Designing a minibinder against a Nocardioides DUF4184 family protein

Target sequence: MIITNHVWTGAVIGAVAPGPVSAFAAGVVSHFVLDQVPHWGDDSIFMEVAVPDGLVGLAALGALARTARGDRRASVLAGMLGACLPDADKPSNLFFGRSPFPAALDEWHVSIQREHTDRLPQEVVVAAVGLLAARWVLRHDRPRRRVR

Starting binder: LLLLYRIEAAFARRALPVAERALKKGKASKENRRMYRVARSPEYFSPAYFRYRHARLFYRHFLAAA

The predicted pose of the binder on its target:
């Protein structure tokens, strides 16, 4: 799944999690769950999507972190970082020639993917809607952690 | 569009030697093999080919009926 969709999902998870540790863990789990949802993949396309997605994802990470306030911000950040972490092997392999993860983990991560070449418009629409929804949630949701 | 070309070219120029070394060692990841496959042609770094690649992406993935 494109990284931007992991970013906004992680932010929403961080918004509802009890704290940063649980947000990070749930973010990691969410990454693998989303990778099993039918999504876009096409081996003939690489930098044409990877670079714009990375740029938009980084911008979204910053924007959603800035939108989160108070004690919630740490959980939102942790959720987003957890949701993005399992894809860290991709830039690591590209720029340093090795993965930070055991090969068995990376192989399993590839094996669970449900990629379809015709789902790129779906991922773009989901990203646009999801970013707006995540921003709205972060701006309007009352902190549940104030009760705890 | 020109800024995106410069960024993509810079990333590919950085990643391509890494992919070549990984292939020589026989320990290339999926990403290394993919990078080598797409960027081995010198035309990859031309602005015309950049425009072609993105037009092809848009046509194949947004204009094709499911």
């Amino acid at each position: 799944m494109i990284i931007t969709n992991h970013v906004w999902t992680g932010a929403v998870i961080g918004a509802v999690a009890p704290g940063p540790v649980s947000a990070f863990a749930a973010g990691v789990v969410s990454h693998f769950v989303l990778d099993q949802v039918p999504h876009w993949g096409d081996d003939s396309i690489f930098m044409e999507v990877a670079v714009p997605d990375g740029l938009v994802g980084l911008a979204a990470l910053g924007a959603l972190a800035r939108t989160a306030r108070g004690d919630r911000r740490a959980s939102v950040l942790a959720g987003m970082l957890g949701a993005c972490l399992p894809d860290a092997d991709k830039p690591s392999n590209l720029f340093f020639g090795r993965s930070p993860f055991p090969a068995a983990l990376d192989e399993w991560h590839v094996s669970i993917q449900r990629e379809h070449t015709d789902r790129l418009p779906q991922e773009v629409v989901v990203a646009a809607v999801g970013l707006l929804a995540a921003r709205w949630v972060l701006r309007h949701d009352r902190p549940r952690r104030r009760v705890r | 569009l020109l800024l995106l070309y410069r960024i993509e070219a810079a990333f590919a120029r950085r990643a391509l030697p890494v992919a070549e070394r990984a292939l020589k060692k026989g320990k290339a990841s999926k990403e290394n093999r993919r990078m080598y496959r797409v960027a081995r042609s010198p035309e990859y770094f031309s602005p015309a080919y950049f425009r072609y690649r993105h037009a092809r992406l848009f046509y194949r993935h947004f204009l094709a009926a499911a």

All structures and binding outcomes here are computed predictions, not measurements.

1. Q: Is the H61I mutant predicted to bind more strongly or more weakly than the starting binder? A: More weakly. Binder H61, in helix 3, hydrogen bonds to target D42 and the backbone of target T117, and rests against target L120. Isoleucine can form neither bond, which may be why the mutant has no reliable modelled pose. The starting binder remains the working design.

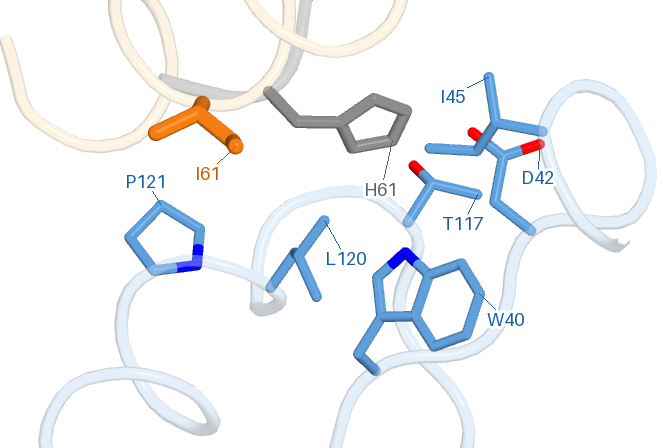
H61I near target D42, T117 and L120, with the old side chain gray, the new one orange and target residues blue. Dashes in these pictures mark polar contacts in a single prediction; the text counts only contacts that most of the models share.

2. Q: How would L57A change the binder's predicted engagement with the target? A: It leaves engagement about the same. Binder L57, in helix 3, touches target I45, E48 and V49, and alanine keeps the first two. New contacts elsewhere, including a salt bridge from binder K30 to target D43, may offset the lost bulk. The change is not kept.

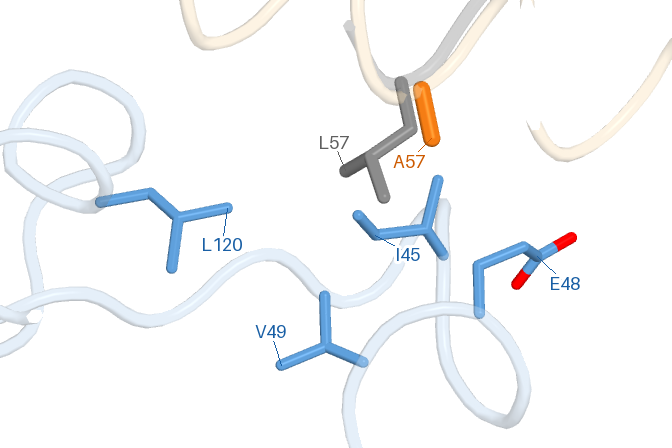
L57A beside target I45, E48 and V49.

3. Q: Do E8A, K30Y and M35L together hurt predicted binding? A: Yes, badly, and they are dropped. Binder E8, in helix 1, lies against target M47 and V51. In helix 2, K30 only grazes target D43, while M35 meets target F46, M47 and L94. Shortening E8 or branching residue 35 could disturb this packing, but no dependable pose emerges and no single change can be blamed.

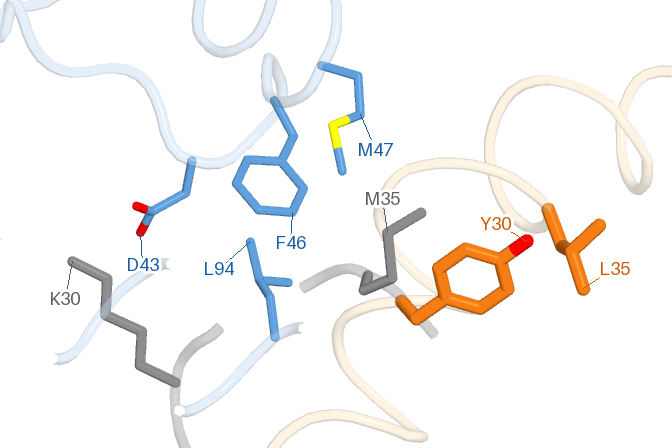
M35L and K30Y, overlaid on the earlier design's pose, near target D43, F46, M47 and L94.

4. Q: Would E8Y, S41K and H61I be a step backward? A: Yes, predicted binding worsens sharply, with no trustworthy pose. Binder S41 is a loop residue with no steady target contact. H61I was already unfavorable alone, and a bulky tyrosine against target M47 and V51 may add to the cost. None is kept.

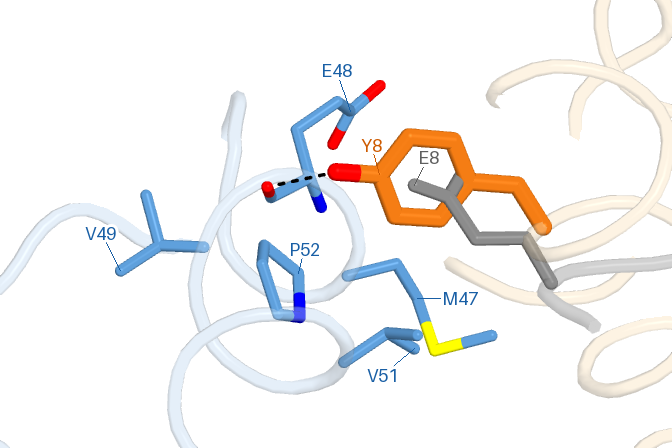
E8Y near target M47, E48 and V51.

5. Q: Is the A15F mutant a stronger or weaker binder than the working design? A: Stronger, by prediction. Binder A15, in helix 1, touches target L94 and F95. Phenylalanine keeps both and reaches target M47, probably filling out this hydrophobic patch. Elsewhere, binder M35 loses contact with target L94, and binder H61 gains a hydrogen bond to target W40. A15F enters the working design.

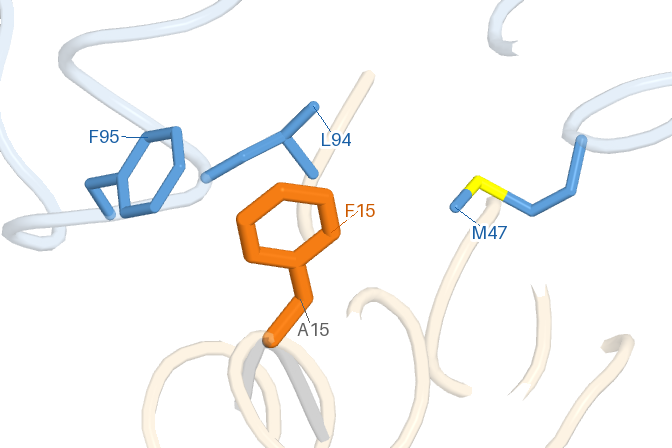
A15F beside target M47, L94 and F95.

6. Q: How would L57I change engagement with the target? A: It weakens predicted engagement and is dropped. Isoleucine keeps target I45 and E48 but loses V49, as alanine did without penalty. The cost may instead lie a helical turn away, where binder H61 loses its hydrogen bond to target W40 and its packing against target D42 and T117.

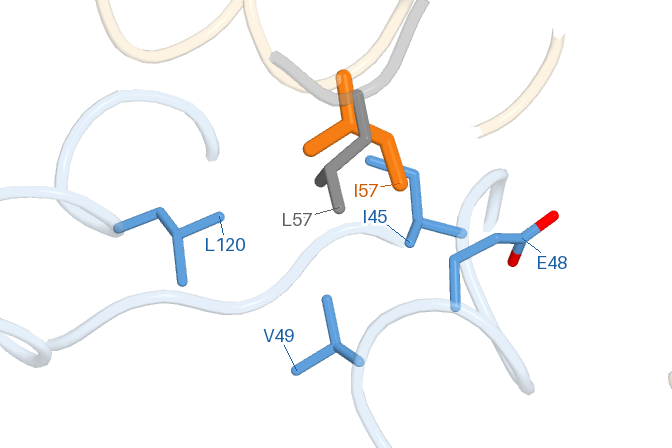
L57I beside target I45, E48 and V49.

7. Q: Does E31K hurt binding? A: Yes, it hurts predicted binding greatly. Binder E31, in helix 2, lies against target K90 and L94, close to the like charge of target D89. Lysine might be expected to relieve that repulsion, though it also brings a positive charge near target K90. The model finds no reliable pose, so the cause is unclear. The working design keeps E31.

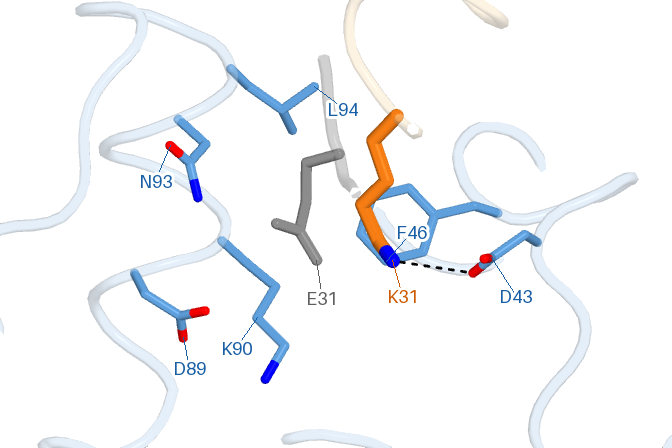
E31K near target D89, K90 and L94.

8. Q: Would F15Y be a step backward? A: Yes, a large one in the prediction, so F15 stays. The binder's ring sits among target M47, L94 and F95, and tyrosine adds only a hydroxyl. No convincing pose results, which suggests that this nonpolar patch has no room or hydrogen-bond partner for that group.

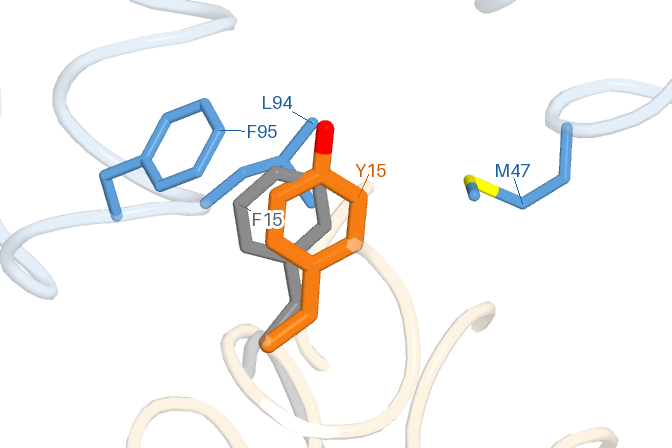
F15Y among target M47, L94 and F95.

9. Q: Is the M35I mutant stronger or weaker than the working design? A: Neither, its predicted binding is about on par. Isoleucine touches target F46 and M47 just as methionine does, and binder E31 gains contact with target F46. Either hydrophobic side chain seems to serve here. The working design keeps M35.

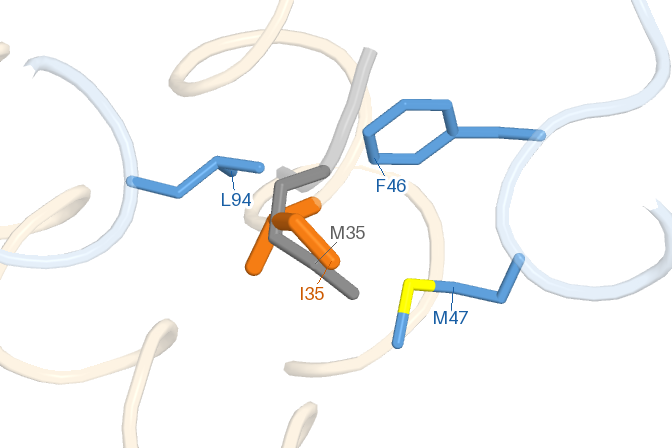
M35I beside target F46 and M47.

10. Q: How would N32A, M35F and H61L change engagement? A: They weaken predicted engagement severely and leave no dependable pose. Alanine removes the hydrogen bond from binder N32, in helix 2, to the backbone of target N93. Leucine cannot make H61's bonds to target W40, D42 and T117, and phenylalanine may crowd target F46 and M47. These costs cannot be separated, and all three changes are dropped.

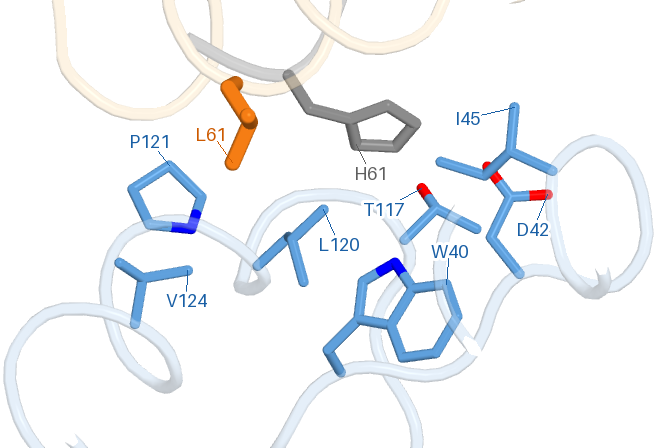
H61L near target W40, D42, T117 and L120.

11. Q: Do E8Y, M35F and H61I hurt binding? A: Yes, predicted binding falls steeply, and none is kept. Two aromatic rings replace flexible side chains that both touch target M47, while binder position 61 again loses its ability to hydrogen bond. Crowding and lost polar contacts are both plausible causes, but there is no reliable pose to tell them apart.

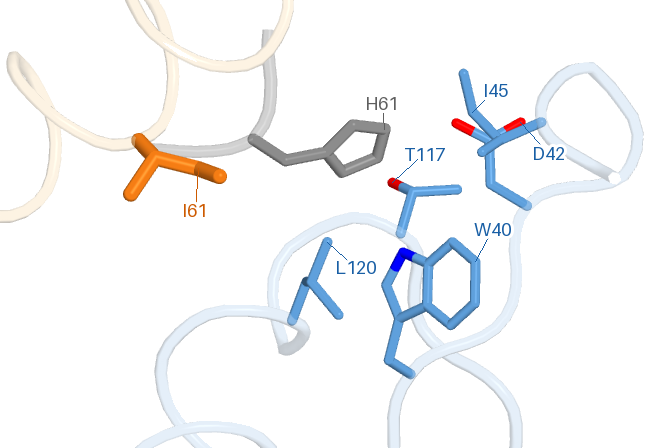
H61I, overlaid on the earlier design's pose, near target W40, D42, T117 and L120.

12. Q: Would R14K be a step backward? A: No, the prediction is more like standing still. Binder R14, in helix 1, leans on target F95 and hydrogen bonds to its backbone. Lysine keeps the packing and loses the bond, so the bond appears to add little. R14 stays.

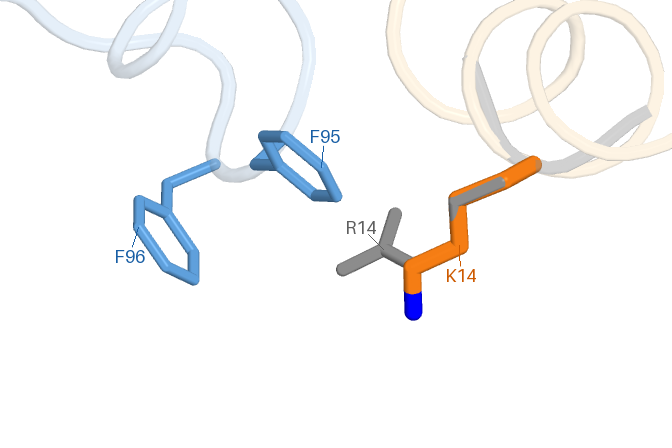
R14K beside target F95 and F96.

13. Q: Is the mutant with F11L, M35I and L57I stronger or weaker than the working design? A: It is predicted to be stronger, and all three changes are carried forward. In helix 1, binder L11 keeps target V51 and F95 but loses M47. Binder I35 keeps target M47 but loses F46, and I57 loses target V49. Meanwhile, binder E31 moves away from target D89 and K90 and onto F46, perhaps easing repulsion from D89, although binder E8 now nears the like charge of target E48. Alone, M35I was neutral and L57I unfavorable, but F11L was never tried singly, so the gain belongs to the combination.

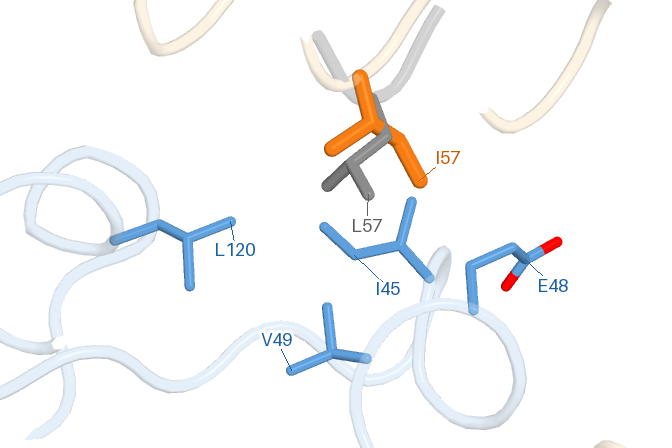
L57I near target I45, E48 and V49.

14. Q: How would E31K and A65P change engagement? A: They strengthen predicted engagement, and both join the working design. Binder E31 was touching target F46 and L94. K31 lies against target F46 and K90 and forms a salt bridge with target D43, which binder K30 gives up. Binder position 65, in a loop, has no steady target contact before or after. E31K alone fared very poorly in mutant 7, so its effect probably depends on the repacked surroundings, the proline, or both.

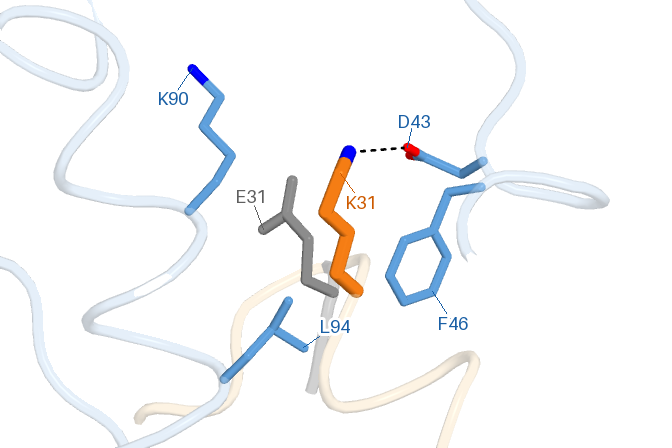
E31K near target D43, F46, K90 and L94.

15. Q: Does E8R hurt binding? A: Yes, the predicted loss is large, and E8 stays. Binder E8 rests on target M47 and V51 near the negative target E48, so arginine might seem a better match. Yet the mutant has no reliable pose. The contacts do not explain this, though fit may matter more here than charge.

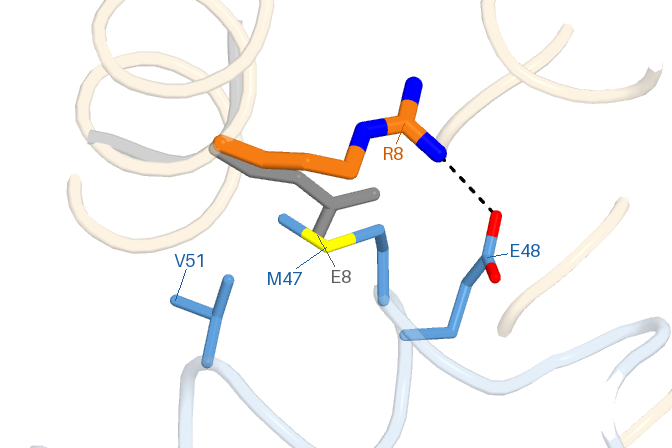
E8R near target M47, E48 and V51.

16. Q: Would E8P, A12P and K31T be a step backward? A: Yes, predicted binding worsens greatly, with no credible pose. Binder A12 only brushes target M47, but prolines at positions 8 and 12 are likely to disrupt helix 1. Threonine also cannot replace K31's salt bridge to target D43. The effects are not separable, and none of the changes is kept.

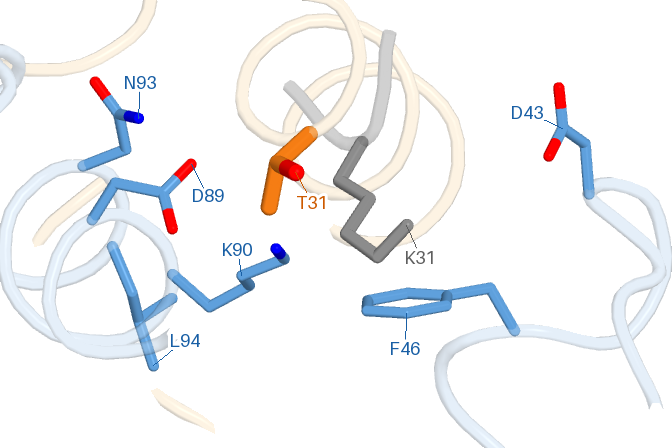
K31T near target D43, F46 and K90.

The best design overall is mutant 14, carrying F11L, A15F, E31K, M35I, L57I and A65P. It has a confidently modelled interface and is predicted to bind far better than the starting binder.

Final binder: LLLLYRIEAALARRFLPVAERALKKGKASKKNRRIYRVARSPEYFSPAYFRYRHARIFYRHFLAPA

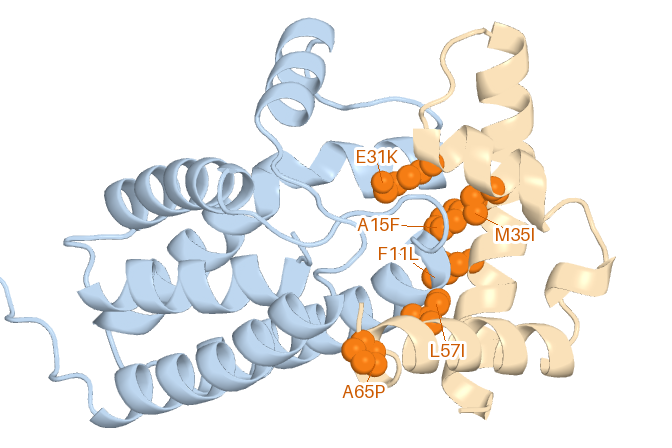
The final complex, with the target pale blue, the binder pale orange and side chains that differ from the start as orange spheres.

The predictions favor a binder that covers target M47, L94 and F95 with nonpolar side chains. Phenylalanine at binder position 15 is the only change that helps on its own. Around it, the final design uses L11 and V18 against target F95, and I35, for which methionine also served, against target F46 and M47. Binder I57 meets target I45 and E48, a site that tolerated alanine, and binder F62 covers target L120, P121 and V124.

Among polar contacts, the predictions favor histidine at binder position 61, hydrogen bonding to the backbone of target T117, and either arginine or lysine at 14. The final design also pairs binder N32 with the backbone of target N93, and binder R53 with target E48, though neither was tested alone. Lysine at binder position 31, bridging to target D43, is favored only alongside the other final changes.

The predictions argue against tyrosine at binder position 15, aliphatic replacements for H61, and replacing E8, although only arginine was tried there alone. Phenylalanine at 35 and prolines in helix 1 also warrant caution, but they appeared only in combinations.